# Antibody mutations against a Chloroflexota ferredoxin-type protein

A surface crowded with aspartates and glutamates is costly to cover, because each carboxylate that loses its water needs a new partner. This site, on a 4Fe-4S ferredoxin-type domain-containing protein from Chloroflexota, mixed such acids with small hydrophobic patches and exposed loop backbone. All structures and outcomes here were computed, and no affinity was measured.

Target sequence: MEISGQRLMSENNGVFIRVDIEESLNEDTELCKLLVESCPVDIFALGDADELTTVAENLDECTLCDICTDAAPGQVQIVKLYRE

Starting antibody Fv: VH: QVQLQQSDAELVKPGASVKISCKASGYTSNYYLMHWVKQKPEQGLEWIGYIIVFYGITKYNEKFKGKATLTADKSSSTAYMQLNSLTSEDSAVYFCKMNSRGYWGQGTTLTVSS VL: DIVMTQSQKFMSTSLGNRVSVTCKASQNVGKALAWFQQKPGQSPKTLIYSASNRASGVPDRFTGSGSGTDFTLTINNVQSEDLAEYFCQQMSSMPYTFGGGTKLEIK

Backbone model:
Amino acid sequence: MEISGQRLMSENNGVFIRVDIEESLNEDTELCKLLVESCPVDIFALGDADELTTVAENLDECTLCDICTDAAPGQVQIVKLYRE
Amino acid sequence: QVQLQQSDAELVKPGASVKISCKASGYTSNYYLMHWVKQKPEQGLEWIGYIIVFYGITKYNEKFKGKATLTADKSSSTAYMQLNSLTSEDSAVYFCKMNSRGYWGQGTTLTVSS
Amino acid sequence: DIVMTQSQKFMSTSLGNRVSVTCKASQNVGKALAWFQQKPGQSPKTLIYSASNRASGVPDRFTGSGSGTDFTLTINNVQSEDLAEYFCQQMSSMPYTFGGGTKLEIK
Repeated sequence: MEISGQRLMSENNGVFIRVDIEESLNEDTELCKLLVESCPVDIFALGDADELTTVAENLDECTLCDICTDAAPGQVQIVKLYRE
Repeated sequence: QVQLQQSDAELVKPGASVKISCKASGYTSNYYLMHWVKQKPEQGLEWIGYIIVFYGITKYNEKFKGKATLTADKSSSTAYMQLNSLTSEDSAVYFCKMNSRGYWGQGTTLTVSS
Repeated sequence: DIVMTQSQKFMSTSLGNRVSVTCKASQNVGKALAWFQQKPGQSPKTLIYSASNRASGVPDRFTGSGSGTDFTLTINNVQSEDLAEYFCQQMSSMPYTFGGGTKLEIK
């Protein structure tokens, strides 16, 4: 599977949410580290090249708390995959 | 090693304002989130809010809106909390905390006394 | 606001024992639960995040468990330096509320 921006689609999708990560975020390793360290349910991790990845088993633990979207405005979005 | 150094203890009169600082050292990134927490001996810990230091984006506990104002100076790696219209109920130790997993500052004791 | 209840305000134990500090949320907080240690006269220190993950430098005799509404911090092989107050905090929904604390004494 070939994806520009170094993220696999299956790594960013849970059952109830999708995490959309802007490709340019991976040029800023220190911002990626902040995202890993700030999520209260640990949905982010660094890959082998220090790129931002998601932890698949944790994705549906997301509380929609806004921390990651505040920390990386315009570069990280949490998308609900069903209507409330 | 990362250290958060807070400003010195304050003794102030009711109605005054105070600005508490929290300087990060030993941390090379401009990207951090600073939480602020109030501790009273009989009432425990209360979360005040956070600021994303790089962007100045804030979130507040509704209880502290109008009481606390969070700001930051990213060039000096310093976060600030201003407390307004002080009363004896604001007497507490105030902590800054970096990120969710990071270190806590040493605390700043605020005493509001007539 | 989500109320975090630590029903045991004081606990006493002996060196080498195992103790469990409990924390109950008034509504489901998933795994968005942290534990802090505050030794007398010191600022808090993060022990556990995301309910069960140890923060850097925390001995593995500290373990966190639970999800939803019922959470436990377990301290195995209690050491003299574990004399402290222990707090939980939920980070599921603002305001991010703390439990009332549990003071651990060592006989």

Numbering runs sequentially along each chain. Antibody residues are marked heavy or light, and unmarked residues belong to the target. Each trial was made on, and compared with, the working design, meaning the best so far.

## Heavy Tyr31Phe + Leu33Ala

In CDR-H1, heavy Tyr31 hydrogen-bonded to Asp28 and lay against Glu30, Leu31 and Leu34, while heavy Leu33 grazed Leu34, Ser38 and Ile67. The pair was predicted to weaken binding greatly and was dropped. The model could not place the antibody reliably, so losing the hydroxyl and shrinking the leucine were only possible causes.

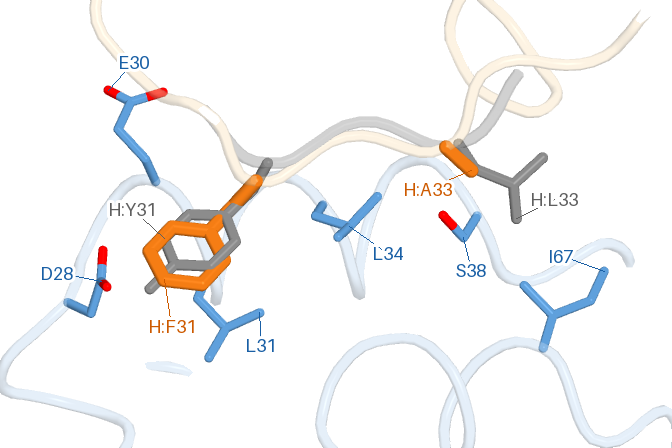
Heavy Tyr31Phe + Leu33Ala near Asp28, Leu34 and Ile67, with old side chains gray, new ones orange and target residues blue. Only one of the repeated predictions is pictured each time, with dashes for its possible hydrogen bonds; a bond that most other predictions lack is treated as absent in the text.

## Heavy Leu33Met + Ile52Tyr + Ser100Tyr + Arg101Tyr

Heavy Leu33 made only glancing contacts, and heavy Ile52 rested on Asp70 and Ala71. In CDR-H3, heavy Ser100 bonded to the Ser38 backbone, and heavy Arg101 to the Val36 backbone and Asp42. The set was a predicted loss for binding and was discarded. Heavy Tyr52 reached Leu34 and the Ile67 backbone, but the CDR-H3 tyrosines only packed, perhaps a poor exchange for hydrogen bonds and a salt bridge.

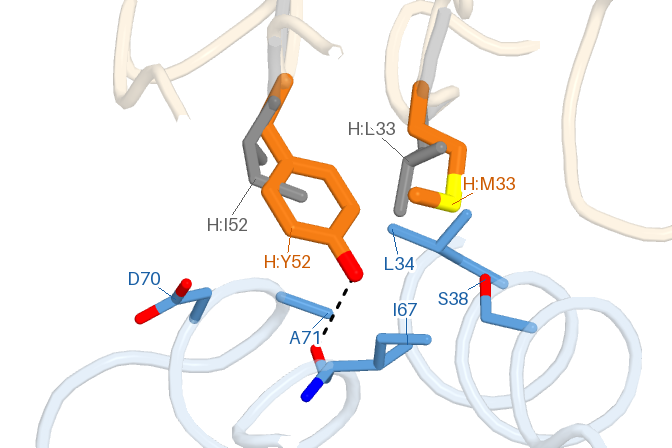
Heavy Ile52Tyr + Leu33Met near Leu34, Ile67, Asp70 and Ala71.

## Light Gly30Arg

Light Gly30, in CDR-L1, scarcely reached Glu61. With arginine there, predicted affinity rose, and this became the working design. The new side chain lay along Glu61 and Thr63 and hydrogen-bonded to the Cys62 backbone. It probably helped by bringing reach and positive charge to an acidic stretch, although no salt bridge appeared.

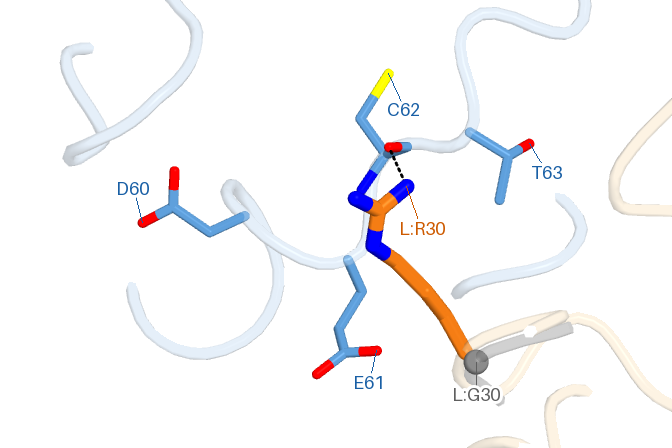
Light Gly30Arg beside Asp60, Glu61, Cys62 and Thr63.

## Heavy Leu33Ile + light Met94Arg

Heavy Leu33 skimmed Leu34, and light Met94, in CDR-L3, had no lasting contact. The pair was predicted to strengthen binding, and both were kept. Heavy Ile33 settled against Leu34, while light Arg94 formed a salt bridge with Asp66 and a hydrogen bond to the Cys65 backbone. Either closer hydrophobic packing or charge pairing could have contributed.

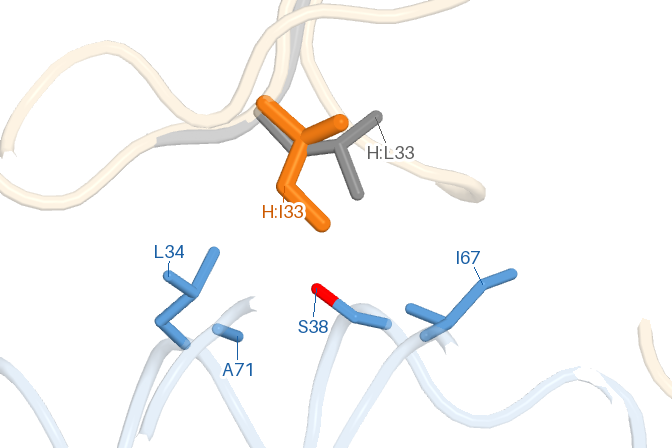
Heavy Leu33Ile near Leu34, Ser38, Ile67 and Ala71.

## Heavy Ser29Thr + Tyr31Leu + light Asn53Tyr + Arg94Leu

Heavy Ser29 touched Glu30. Heavy Tyr31, light Asn53 and light Arg94 paired with Asp28, Asp42 and Asp66, respectively. The combination was a large loss for modelled binding and was set aside. Heavy Thr29 still touched Glu30 and heavy Leu31 still met the target's leucines, but all those aspartate bonds vanished. Their joint loss was a plausible cause.

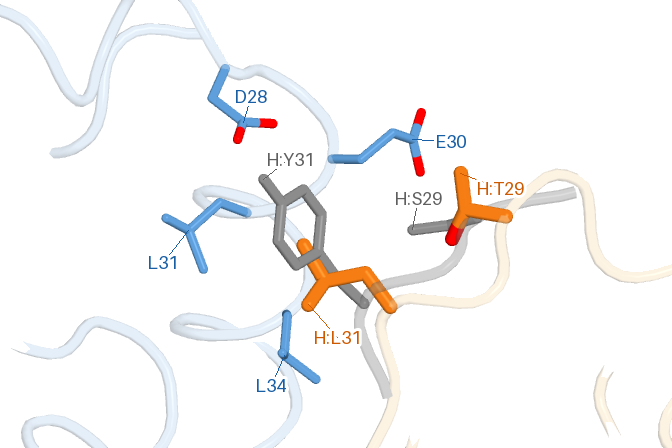
Heavy Tyr31Leu + Ser29Thr near target Asp28, Glu30, Leu31 and Leu34.

## Heavy Ser100Thr

Heavy Ser100 sat against Ser38 and hydrogen-bonded to its backbone. With threonine, predicted affinity stayed about where it was, and serine remained. Both contacts survived, as might be expected from keeping the hydroxyl and adding only a methyl group.

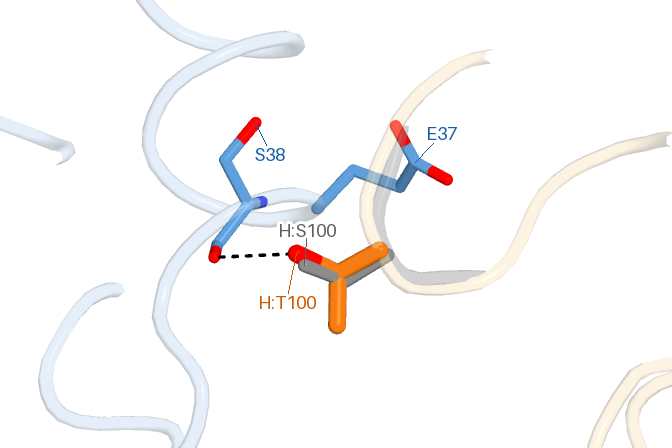
Heavy Ser100Thr beside Glu37 and Ser38.

## Heavy Phe54Tyr + light Ser92Ala

Heavy Phe54, in CDR-H2, had no regular partner, while light Ser92 touched Thr63 and bonded to it through its own backbone. The pair left predicted binding much as it was and was not adopted. Heavy Tyr54 found no partner either, and light Ala92 kept both contacts, so neither hydroxyl seemed to matter much.

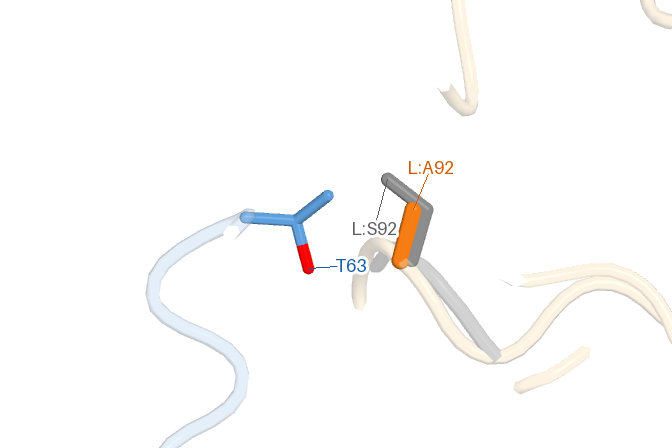
Light Ser92Ala beside Thr63.

## Heavy Tyr55Met

Heavy Tyr55, in CDR-H2, lay against Pro73. Methionine was a large predicted loss for binding, so tyrosine stayed. The new residue still touched Pro73, but heavy Ser29, Tyr31 and Ile57 lost packing on Glu30, Leu34 and Pro73, respectively, while heavy Phe54 reached Leu31. This suggested a shifted fit, though the contacts did not explain the size of the drop.

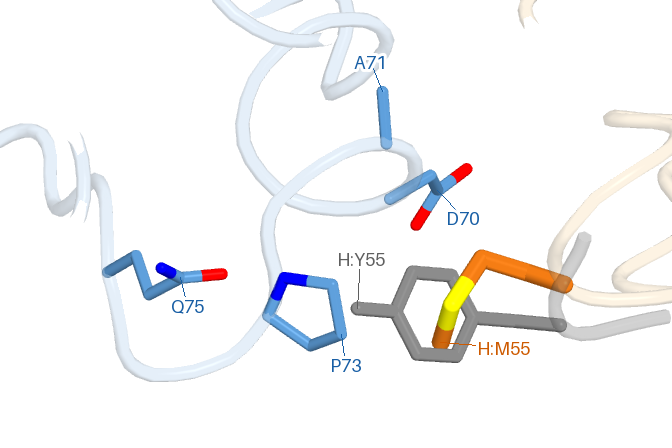
Heavy Tyr55Met near Asp70, Ala71, Pro73 and Gln75.

## Heavy Tyr31Asn + light Arg94Tyr

Heavy Tyr31 spanned Asp28 and the neighboring helix, and light Arg94 held Cys65 and Asp66. With these mutations, predicted affinity fell steeply, and neither was kept. Heavy Asn31 bonded to the Ala71 backbone instead, and light Tyr94 had no stable contact. Asparagine was probably too short to reach Asp28 and cover the leucines, although its effect was not isolated.

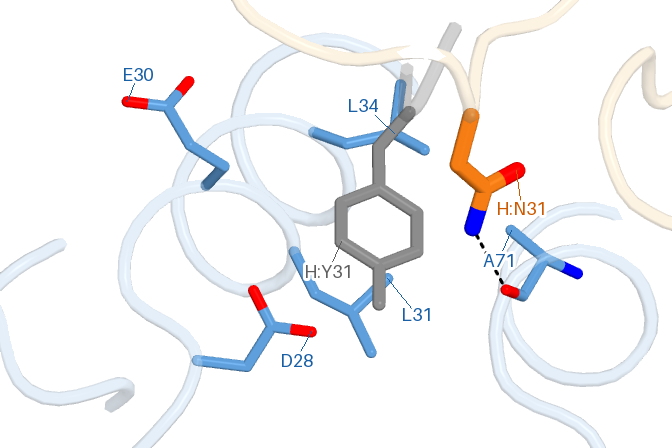
Heavy Tyr31Asn near Asp28, Glu30, Leu31, Leu34 and Ala71.

## Light Ser92Ala

Light Ser92 met Thr63 through packing and a main-chain hydrogen bond. Alanine alone left predicted binding essentially unchanged and was not taken up. Both contacts persisted, consistent with a bond that needed no side-chain hydroxyl.

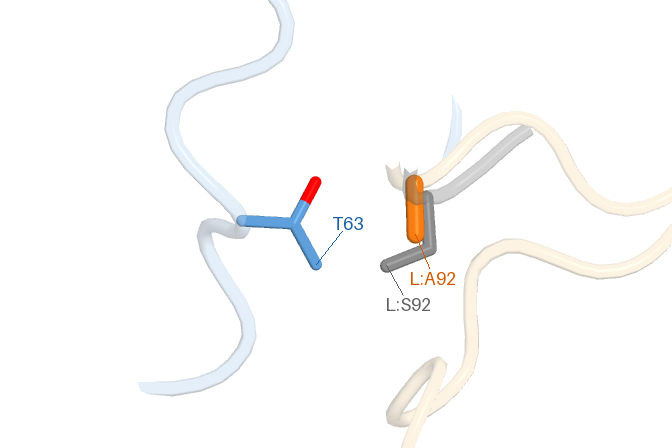
Light Ser92Ala next to Thr63.

## Heavy Ile57Pro + light Ser50Glu + Met91Ile + Tyr96Arg

Heavy Ile57 covered Asp70 and Pro73. Light Ser50 bonded to the Pro40 backbone, light Met91 rested on Pro40, and light Tyr96 met the Cys65 backbone and Ile67. The set was a loss for computed binding and was dropped. Light Glu50 came close to Asp42, which likely repelled it. Heavy Pro57 lost Pro73, and light Ile91 and Arg96 only brushed the target, so the cost may have been shared.

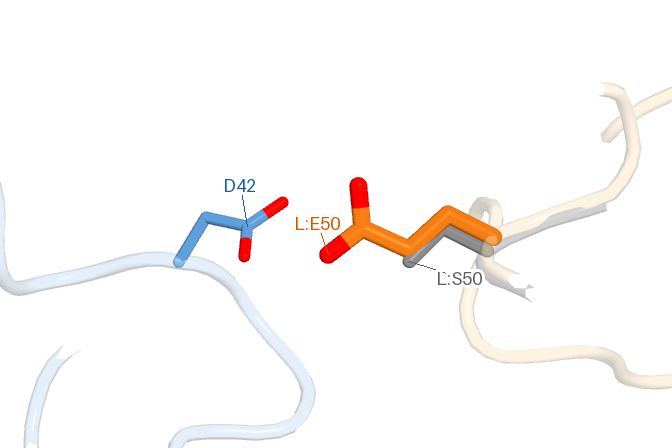
Light Ser50Glu near Asp42, with the old binder laid onto the new pose.

## Heavy Ser100Thr + light Ala32Ser + Ser92Ala + Tyr96Phe

Heavy Ser100 held Ser38, light Ala32 grazed Pro40, Val41 and Thr63, and light Ser92 held Thr63. Light Tyr96 bonded to the Cys65 backbone and touched Ile67. With this set, predicted affinity rose, and all were carried forward. Light Phe96 gave up the hydrogen bond and packed against Cys65 and Ile67, while the others changed little. A nonpolar ring may have suited that patch, but it was never tested alone.

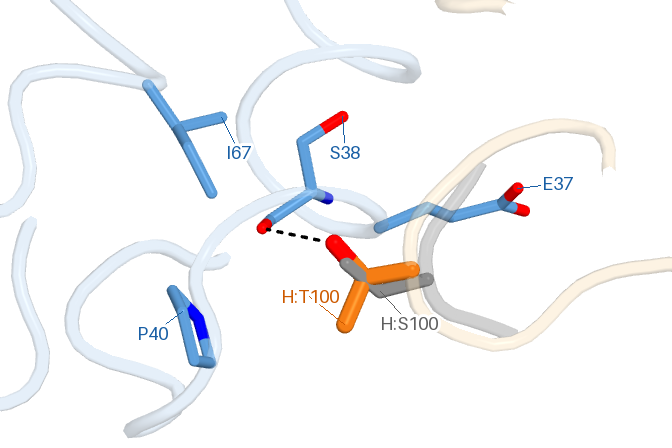
Heavy Ser100Thr near Glu37, Ser38, Pro40 and Ile67.

## Heavy Ile52Leu + light Ala92Phe

Heavy Ile52 rested on Asp70 and Ala71, and light Ala92 on Thr63. The pair was predicted to weaken binding sharply and was discarded. Both replacements kept their contacts, but light Arg30 lost Thr63 and moved its hydrogen bond from the Asp60 backbone to that of Cys62. Heavy Ile33 also left Leu34. The new shapes may have displaced their neighbors.

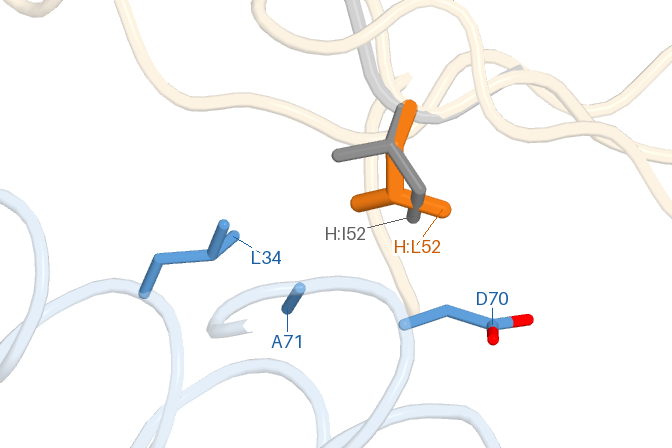
Heavy Ile52Leu near Leu34, Asp70 and Ala71.

## Light Arg94Ser

Light Arg94 bonded to the Cys65 backbone and Asp66. Serine was roughly binding-neutral in the model, and arginine stayed. Light Ser94 made no lasting contact, but heavy Lys59 switched its salt bridge from Asp70 to Asp66, possibly compensating. The arginine thus looked dispensable, which cautioned against crediting it with the earlier gain.

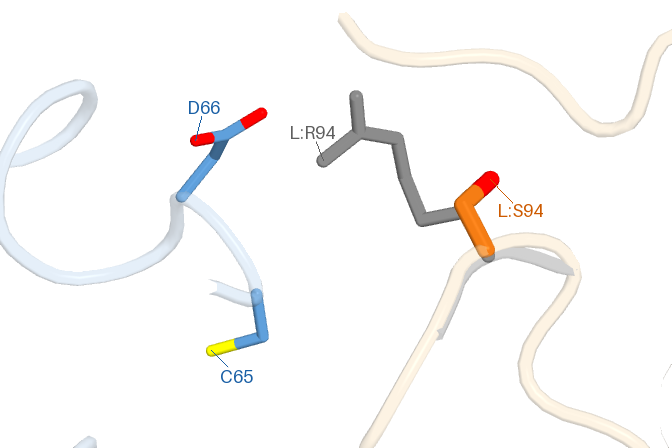
Light Arg94Ser near Cys65 and Asp66.

## Heavy Ser29Val + Tyr55Arg

Heavy Ser29 touched Glu30, and heavy Tyr55 touched Pro73. With the pair, predicted affinity held about level, and neither was adopted. Heavy Val29 lost contact, whereas heavy Arg55 kept Pro73 and bonded to Gln75 and the Ala71 backbone. Heavy Phe54 gained packing as heavy Ile57 left Pro73, so gains and losses may have cancelled.

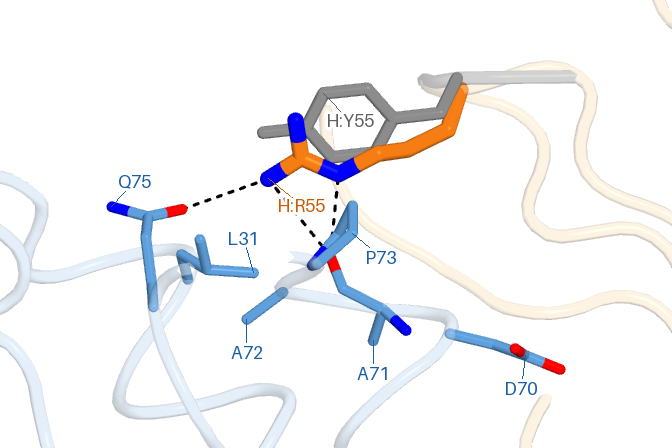
Heavy Tyr55Arg near Ala71, Pro73 and Gln75.

## Heavy Tyr32Arg + Tyr55Leu + Lys59Tyr + light Ser32Ala

Heavy Tyr32 grazed Leu34, heavy Tyr55 lay on Pro73, heavy Lys59 paired with Asp70, and light Ser32 skimmed Pro40 and Val41. The set left modelled binding about as it was and was not kept. Heavy Tyr59 lost the salt bridge, but light Arg94 picked up Asp70, perhaps standing in. Heavy Leu55 retained Pro73, suggesting that a ring was not essential in this combination.

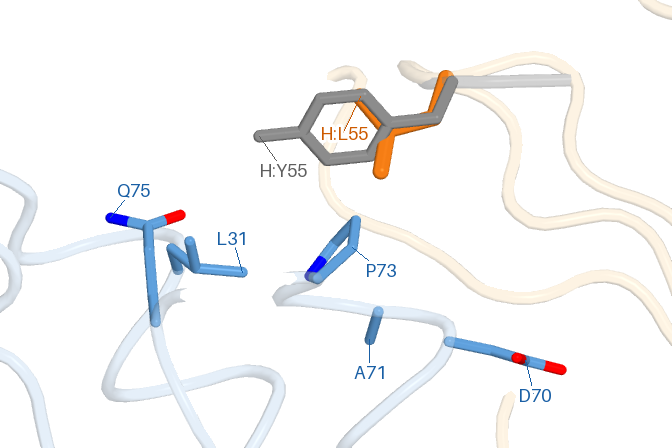
Heavy Tyr55Leu near Ala71, Pro73 and Gln75.

## Heavy Tyr31Arg

Heavy Tyr31 hydrogen-bonded to Asp28 while covering Glu30, Leu31 and Leu34. Arginine was close to neutral for predicted binding, and tyrosine remained. Heavy Arg31 formed a salt bridge with Asp28 and packed against the same helix residues. Like tyrosine, it offered a long body with a hydrogen-bond donor at the tip, probably the feature that mattered.

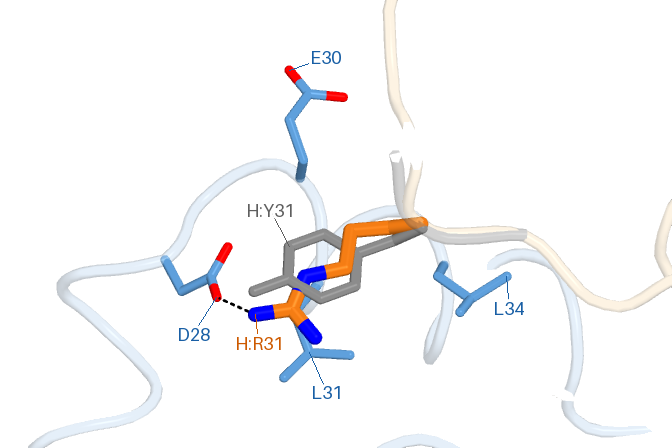
Heavy Tyr31Arg near Asp28, Glu30, Leu31 and Leu34.

## The resulting design

The best design carried heavy Leu33Ile + Ser100Thr and light Gly30Arg + Ala32Ser + Ser92Ala + Met94Arg + Tyr96Phe. It was predicted to bind far better than the start, with a confidently modelled interface.

Final sequences: VH: QVQLQQSDAELVKPGASVKISCKASGYTSNYYIMHWVKQKPEQGLEWIGYIIVFYGITKYNEKFKGKATLTADKSSSTAYMQLNSLTSEDSAVYFCKMNTRGYWGQGTTLTVSS VL: DIVMTQSQKFMSTSLGNRVSVTCKASQNVRKSLAWFQQKPGQSPKTLIYSASNRASGVPDRFTGSGSGTDFTLTINNVQSEDLAEYFCQQMASRPFTFGGGTKLEIK

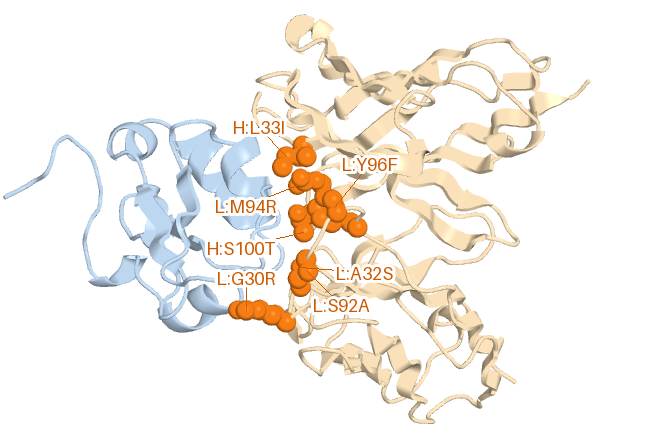
The final complex, with the target pale blue, the binder pale orange and side chains that differ from the start as orange spheres.

## What this target wants from a binder

The predictions favored long donors facing the acids. Arginine at light 30, beside Asp60 to Thr63, was the only mutation to improve the design alone. Heavy 31 suited tyrosine or arginine, which reached Asp28 across the leucines. Heavy Arg101 and light Asn53 held Asp42, while heavy Lys59 and light Arg94 seemed able to cover for each other at Asp66 and Asp70.

Between the charges, the favored design placed isoleucines at heavy 33 and 52 against Leu34 and Ala71, heavy Tyr55 on Pro73, light Met91 on Pro40 and light Phe96 on Ile67. Small residues sufficed elsewhere: serine or threonine at heavy 100, and serine or alanine at light 92.

The predictions argued against methionine at heavy 55. Less certainly, because these came in combinations, they disfavored phenylalanine, leucine or asparagine at heavy 31, an acid at light 50, tyrosines at heavy 100 and 101, and heavy Leu52 together with light Phe92.